# Designing a minibinder against a bacterial Ig-like domain

How does a small helical protein grip a surface of strands and loops? The site on our target, a bacterial Ig-like domain-containing protein from an Elusimicrobiota bacterium, mixes aromatic rings, charged side chains and exposed backbone. A binder must cover the rings while repaying the polar groups for the water it displaces.

Target sequence: MPKILEREQFNATQLSVDYPQQGERVISPQYTLRLSAPEGAKNVEVSIDQGDWRCCRQADGHWWYDWSGYDNGEHEIVARIETQEGGKISSEPHEFFVQL

Starting binder, 78 residues: QNKEELKKEFEKQMEILKEIDPEKYEKVKKGYEIFLKYGDYKKAEKILEEVFEEMRNGPYGKYLPKIWKMKEILKKLQ

Predicted complex (target, then binder):
Amino acid sequence: MPKILEREQFNATQLSVDYPQQGERVISPQYTLRLSAPEGAKNVEVSIDQGDWRCCRQADGHWWYDWSGYDNGEHEIVARIETQEGGKISSEPHEFFVQL
Amino acid sequence: QNKEELKKEFEKQMEILKEIDPEKYEKVKKGYEIFLKYGDYKKAEKILEEVFEEMRNGPYGKYLPKIWKMKEILKKLQ
């Protein structure tokens, strides 16, 4: 009987917020996020500033979210994936700045 | 051979960019033509990153998935 090794191979280091880059300055009232997730992820979601989880769309091997309606200042994004086993794995907080 | 297919794919995505933002298309086209003629990968890649950064910081970032492969293709043509 295989242990839980396969679930442990879906780890947070394969889930990342690629854009905005850490510390990047967002200068527009609209910004398109890009995230990477391990192969086999069912859903990728983001929570911005500890808000509600929002579904990202999968395209071209990555995950995307069109973000708008935000204020100036410091922001954080946490990404979350649903694995094929139904579990959830979250990223570390990803910080950046908005300067409109 | 394989490079010709990569060039066709890159140029196809440049045409998509042209429909979205012709000024950014012209920048990418100039960098690509210089790369093909002189092999200056670093300049072409920098131009692509600048264009993609400008796009994700704006209302047309939603089209990035259609053209993102240009970065990968350019690296493969190096």

Every structure and binding effect here is a computed estimate that only experiments could confirm. Each round edits the parent, meaning the best binder so far, and is judged against it.

## Round 1: glutamine in place of Asn57, serine in place of Gly58, valine in place of Lys71

Problem: What do these edits do to the interaction with the target?

Solution: They are predicted to loosen it. In the binder's loop, Gln57 adds hydrogen bonds to target Glu24 and Ser28, but Ser58 loses glycine's backbone hydrogen bond with target Gln30. Val71, in helix 4, gives up a faint contact with target Tyr19. The lost backbone bond may matter, though no edit is isolated.

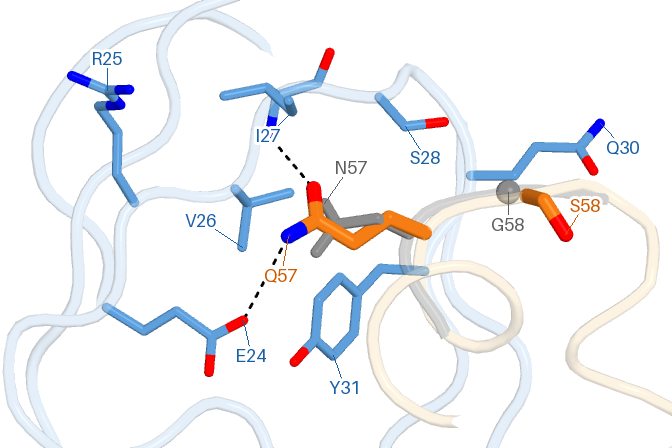
Gln57 and Ser58 near target Glu24, Ile27, Ser28 and Gln30, with old side chains gray, new ones orange and target residues blue. Only one of the repeated predictions is pictured each time, with dashes for its possible hydrogen bonds; some don't hold up in repeat predictions, and the text doesn't count them.

## Round 2: lysine in place of Arg56

Problem: Does this variant show enhanced affinity over the parent?

Solution: No, predicted affinity is greatly diminished, and no reliable pose emerges. From helix 3, Arg56 lies against target Tyr19 and Tyr31, forms a salt bridge with Glu24, and hydrogen-bonds to Tyr31 and the Thr32 backbone. Lysine keeps the charge, so arginine's flat guanidinium group, with its several hydrogen-bond donors, probably matters.

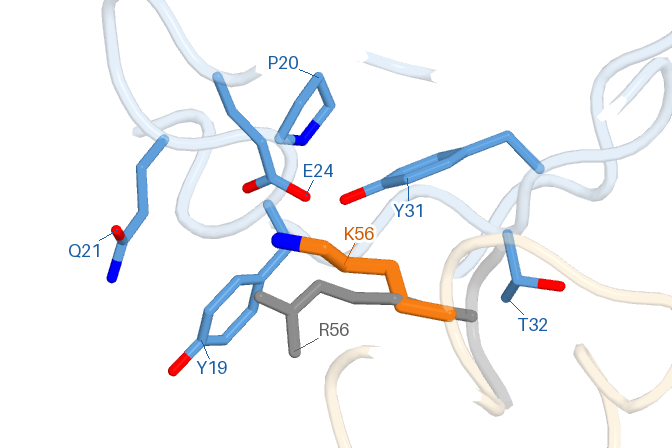
Lys56 overlaid on the parent's pose, near target Tyr19, Glu24 and Tyr31.

## Round 3: tyrosine in place of Lys69

Problem: I'm tempted to drop this edit. Would that mean missing a better binder?

Solution: No, drop it; predicted binding declines. Lys69, in helix 4, rests against target Asp60, whereas the variant has no dependable placement. A bulky ring may fit poorly beside that acidic loop.

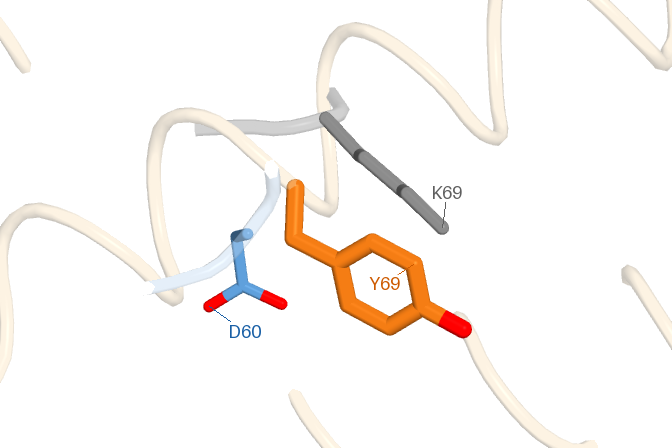
Tyr69 with target Asp60.

## Round 4: glutamine in place of Asn57, phenylalanine in place of Tyr63, isoleucine in place of Lys71

Problem: How does this trio affect the interaction?

Solution: It tightens the modelled interaction and becomes the parent. Asn57 hydrogen-bonded to the backbone of target Ile27; the longer Gln57 reaches those of Arg25 and Ser28 too. Phe63 and Ile71 make no lasting target contact. Elsewhere, binder Lys66 meets target Asp60, while binder Trp68 leaves target Trp64. Glutamine's reach is a plausible cause, but it also appeared in round 1, and the credit stays with the group.

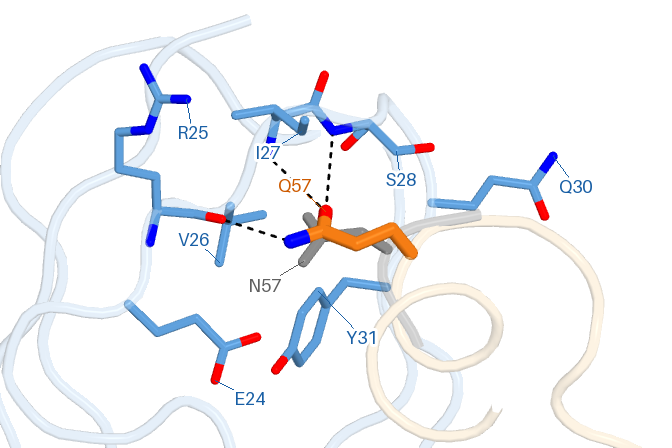
Gln57 beside target Arg25, Ile27, Ser28 and Tyr31.

## Round 5: arginine in place of Trp68

Problem: Does this variant have higher affinity than the new parent?

Solution: No, computed affinity falls sharply, and the pose becomes uncertain. Trp68, in helix 4, lies against target Arg34 and His62. Arginine presumably trades a favorable ring-to-cation contact for repulsion between like charges.

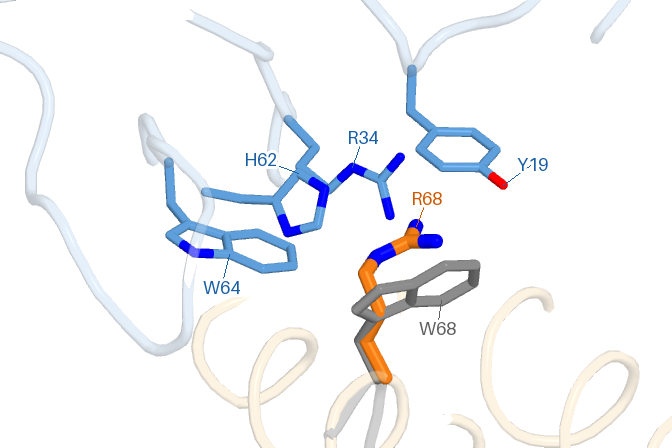
Arg68 overlaid on the parent's pose, near target Arg34, His62 and Trp64.

## Round 6: tryptophan in place of Arg56, glutamine in place of Gly58, leucine in place of Pro59

Problem: Would skipping this set cost us a better binder?

Solution: No, predicted binding declines steeply, with no trustworthy pose. Tryptophan cannot supply Arg56's salt bridge to target Glu24. Replacing glycine and proline may also reshape the loop beside target Gln30, and these effects cannot be separated.

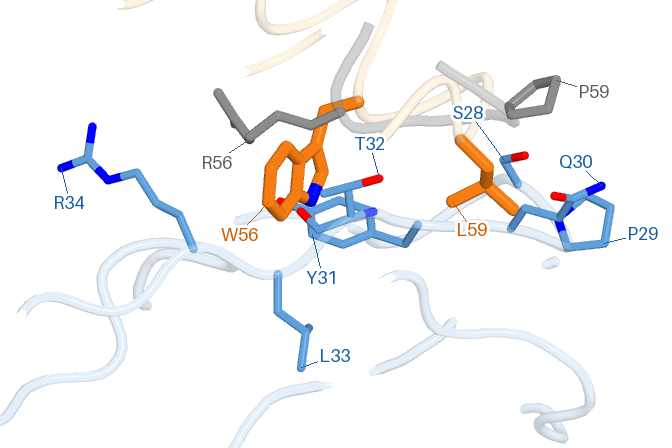
Trp56 and Leu59 overlaid on the parent's pose, near target Gln30, Tyr31 and Thr32.

## Round 7: aspartate in place of Phe52, methionine in place of Arg56, alanine in place of Gly61

Problem: What happens to the interaction with these edits?

Solution: It loosens greatly in the prediction, leaving no settled pose. Phe52, in helix 3, covers target Tyr19 and Trp64, a poor setting for a carboxylate. Methionine lacks Arg56's polar tip, and alanine adds bulk where Gly61's backbone hydrogen-bonds to target Arg57. Any of these could contribute.

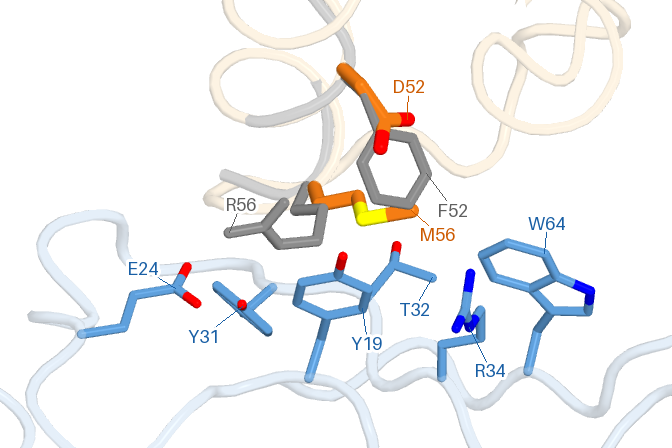
Met56 and Asp52 overlaid on the parent's pose, near target Tyr19, Glu24 and Trp64.

## Round 8: tyrosine in place of Gly61

Problem: Is affinity enhanced over the parent?

Solution: No, it is predicted to be much diminished, and the binder cannot be placed with confidence. Gly61, early in helix 4, brings its backbone close to target Arg57. That approach probably leaves little room for a side chain.

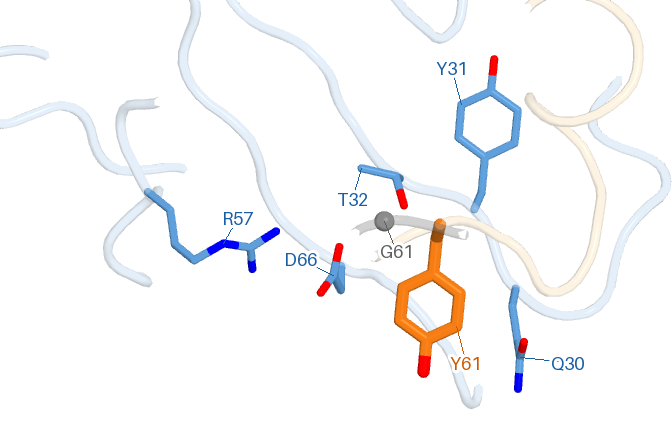
Tyr61 near target Thr32, Arg57 and Asp66.

## Round 9: glutamate in place of Arg56

Problem: If I set this edit aside, do I miss a better binder?

Solution: No, expected binding drops heavily, and no credible pose remains. Arg56 pairs with target Glu24, so reversing the charge likely turns attraction into repulsion while also forfeiting arginine's fit against the tyrosines.

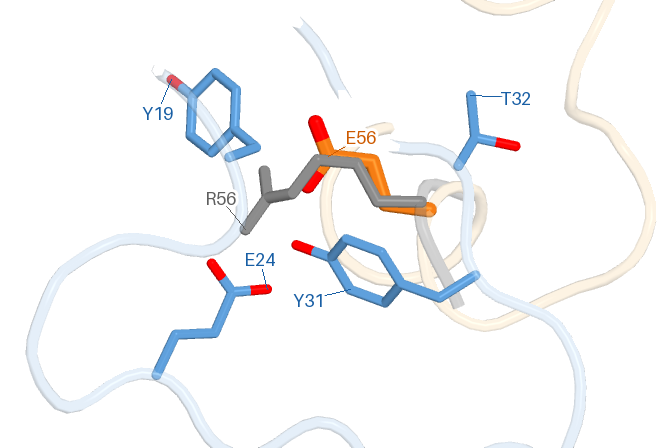
Glu56 overlaid on the parent's pose, near target Tyr19, Glu24 and Tyr31.

## Round 10: valine in place of Leu64

Problem: What does this edit do to the interaction?

Solution: It tightens the predicted interaction, and Val64 is carried forward. Both side chains, in helix 4, touch target Thr32 and Trp64. However, binder Trp68 now regains target Trp64, and binder Gln57 hydrogen-bonds to target Glu24. The shorter valine may let its neighbors settle closer.

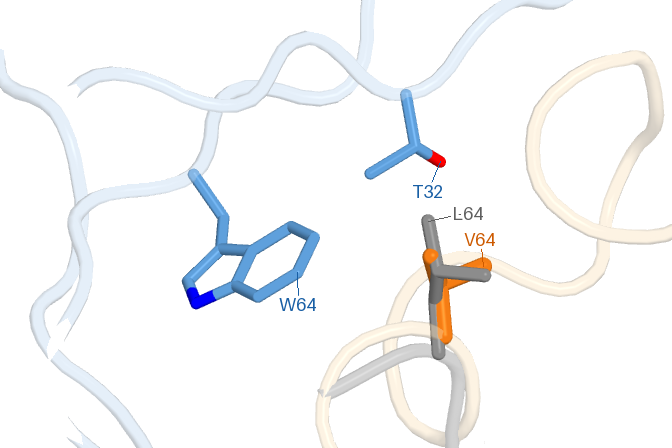
Binder Val64 with target Thr32 and Trp64.

## Round 11: phenylalanine in place of Lys66

Problem: Does this variant improve on the parent's affinity?

Solution: No, computed affinity is comparable, so Lys66 stays. In helix 4, lysine forms a salt bridge with target Asp60, which phenylalanine only grazes. The bridge seems to contribute little, perhaps because water competes for both charges.

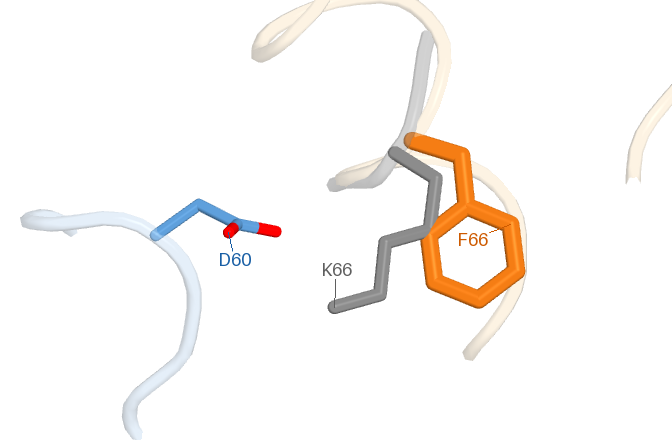
Phe66 with target Asp60.

## Round 12: glutamine in place of Arg56, serine in place of Pro59, histidine in place of Lys69

Problem: I'm inclined to discard this set. Would a better binder go with it?

Solution: No, modelled binding is far weaker. Gln56 still contacts target Tyr31 and Thr32 but loses Tyr19 and the Glu24 salt bridge. Ser59 loses a light touch on target Gln30, and His69 replaces a salt bridge to target Asp60 with a hydrogen bond. Earlier rounds make position 56 the main suspect, without proving it.

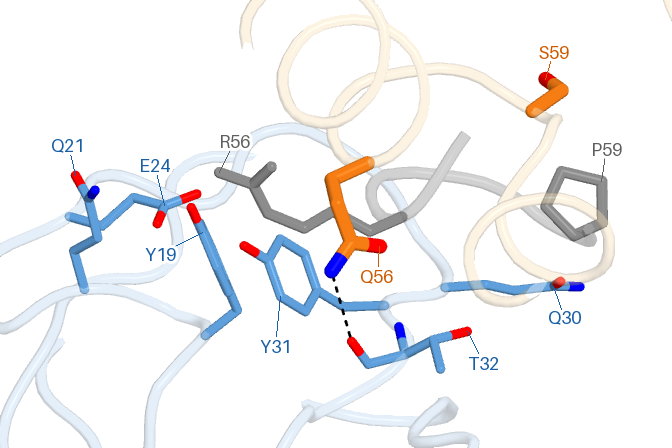
Gln56 and Ser59 near target Tyr19, Glu24, Gln30 and Tyr31.

## Round 13: tryptophan in place of Val64

Problem: How does the interaction respond?

Solution: It is predicted to loosen greatly. The ring keeps valine's partners and adds target Tyr19, and other new contacts appear nearby. Yet binder Arg56, Gly58 and Gly61 lose their backbone hydrogen bonds to target Thr32, Gln30 and Arg57, respectively. Tryptophan seems to wedge the backbones apart, consistent with valine outperforming leucine.

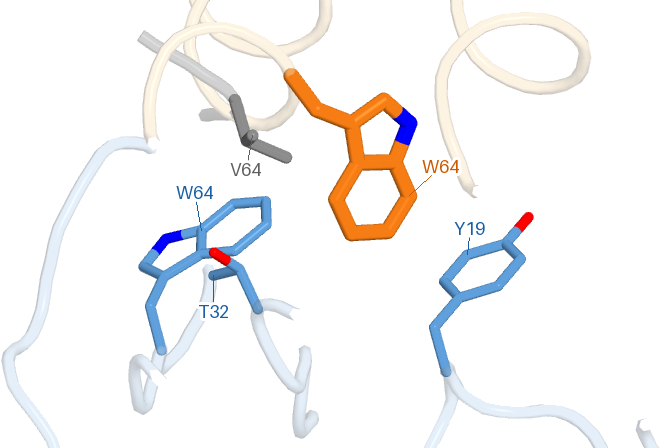
Binder Trp64 with target Tyr19, Thr32 and Trp64.

## Round 14: methionine in place of Gln1, methionine in place of Gly58, valine in place of Ile71

Problem: Does this variant bind more strongly than the parent?

Solution: No, predicted affinity is far lower, with no reliable pose. Gln1 and Ile71 make no lasting target contact, whereas Gly58 bonds backbone to backbone with target Gln30. Suspicion therefore falls on Met58, though it is not tested alone.

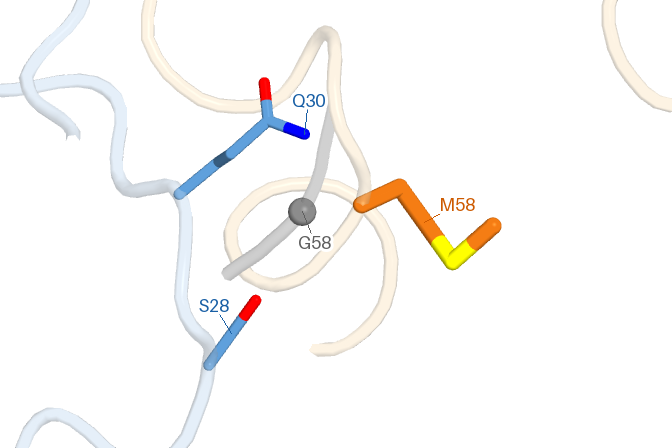
Met58 overlaid on the parent's pose, near target Ser28 and Gln30.

## Round 15: lysine in place of Arg56

Problem: Would passing over this edit in the present parent mean missing a better binder?

Solution: No, computed binding again falls steeply and the pose is unresolved. The edits adopted since round 2 apparently cannot replace arginine's contacts with target Glu24, Tyr19 and Tyr31.

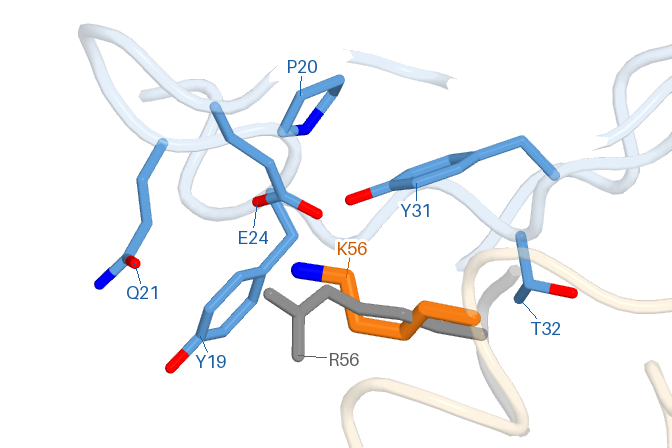
Lys56 overlaid on the present parent's pose, near target Tyr19, Glu24 and Tyr31.

## Round 16: lysine in place of Trp68

Problem: What does lysine here do to the interaction?

Solution: It greatly loosens the modelled interaction, leaving no convincing pose. Trp68 now lies against target Arg34 and Trp64 and hydrogen-bonds to His62. Lysine lacks the broad ring and, like arginine, would probably put positive charge beside Arg34.

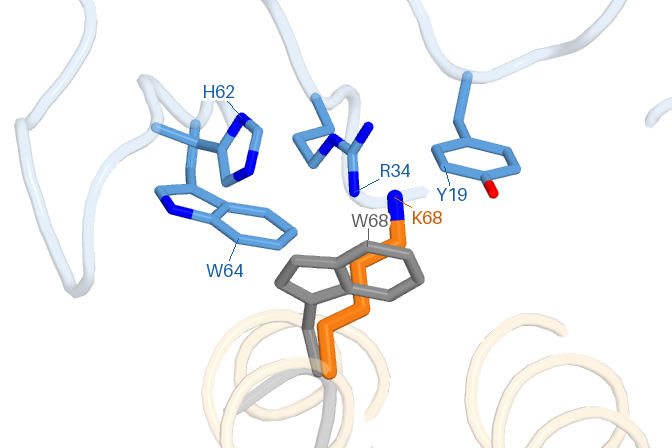
Lys68 overlaid on the parent's pose, near target Arg34, His62 and Trp64.

## Round 17: valine in place of Gly61, alanine in place of Pro65, phenylalanine in place of Trp68

Problem: Do these edits enhance affinity?

Solution: No, expected affinity is greatly diminished. The binder adopts a different pose, in which none of the three holds a target contact. Gone are Gly61's bond to target Arg57, Pro65's packing against target Ala59, Asp60 and Trp64, and Trp68's hydrogen bond to target His62. We cannot tell which edit drives the move.

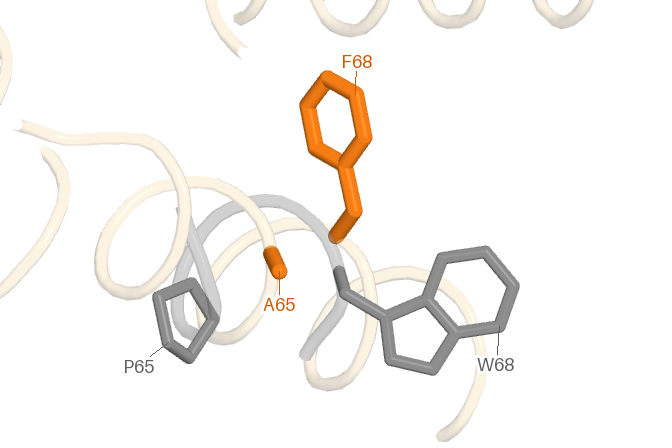
Phe68 and Ala65 with the old binder overlaid on the new pose, where no target residue is near enough to draw.

## Round 18: alanine in place of Lys69

Problem: I'm tempted to leave this edit out. Would I miss a better binder?

Solution: Yes, keep it; it is predicted to bind better and becomes the parent. Alanine still touches target Asp60 but gives up the salt bridge, so contacts alone do not explain the gain. Given tyrosine's result, a small, helix-favoring residue may simply fit best.

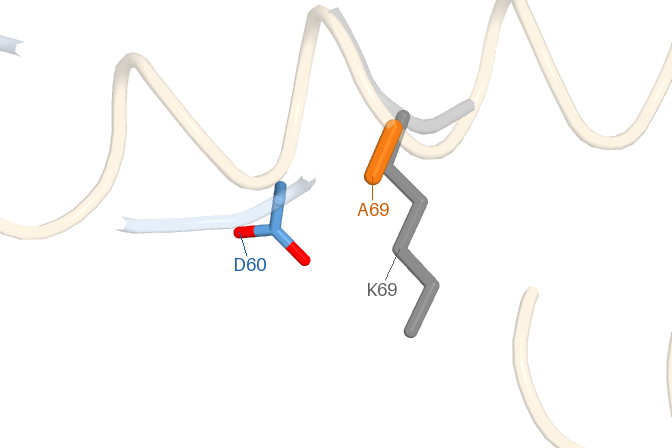
Ala69 with target Asp60.

## Round 19: glutamate in place of Pro65

Problem: What effect does this edit have on the interaction?

Solution: The predicted interaction is far looser, with no dependable pose. Pro65, in helix 4, nestles against target Ala59, Asp60 and Trp64. Glutamate removes that compact ring and probably brings negative charge too near Asp60.

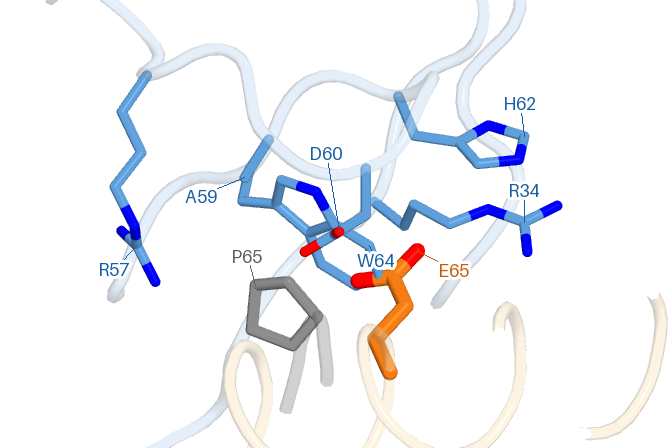
Glu65 overlaid on the parent's pose, near target Ala59, Asp60 and Trp64.

## What this target wants from a binder

The best design comes from round 18 and carries Gln57, Phe63, Val64, Ala69 and Ile71. Its modelled interface is confident, and it is predicted to bind far better than the start.

Final binder: QNKEELKKEFEKQMEILKEIDPEKYEKVKKGYEIFLKYGDYKKAEKILEEVFEEMRQGPYGKFVPKIWAMIEILKKLQ

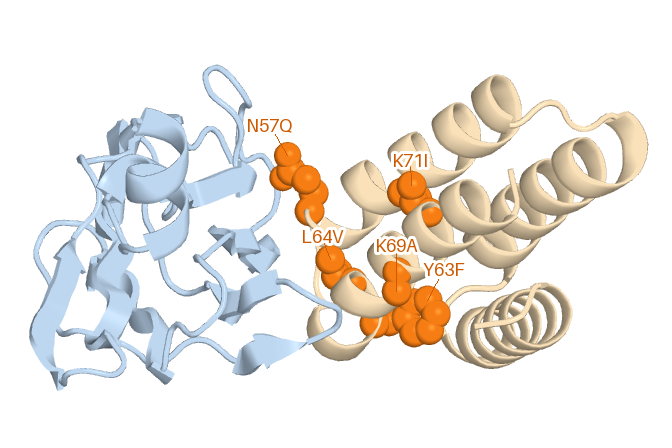
The final complex, with the target pale blue, the binder pale orange and side chains that differ from the start as orange spheres.

The predictions favor two anchors: binder Arg56, against target Glu24, Tyr19 and Tyr31, and binder Trp68, against target Arg34, His62 and Trp64. Between them, they favor close backbone contact, with Gln57 reaching the target loop from Arg25 to Ser28 and glycines at 58 and 61, although the evidence for 57 and 58 comes from grouped edits.

Over target Trp64, the favored side chains are nonpolar: compact Val64 and Pro65, plus Phe52, which is never varied alone. Beside target Asp60, salt bridges look optional, since alanine is preferred at binder position 69 and phenylalanine is tolerated at 66. The predictions argue against replacing Arg56, even with lysine, and against positive charge at 68, negative charge at 65, and large rings at 61, 64 or 69.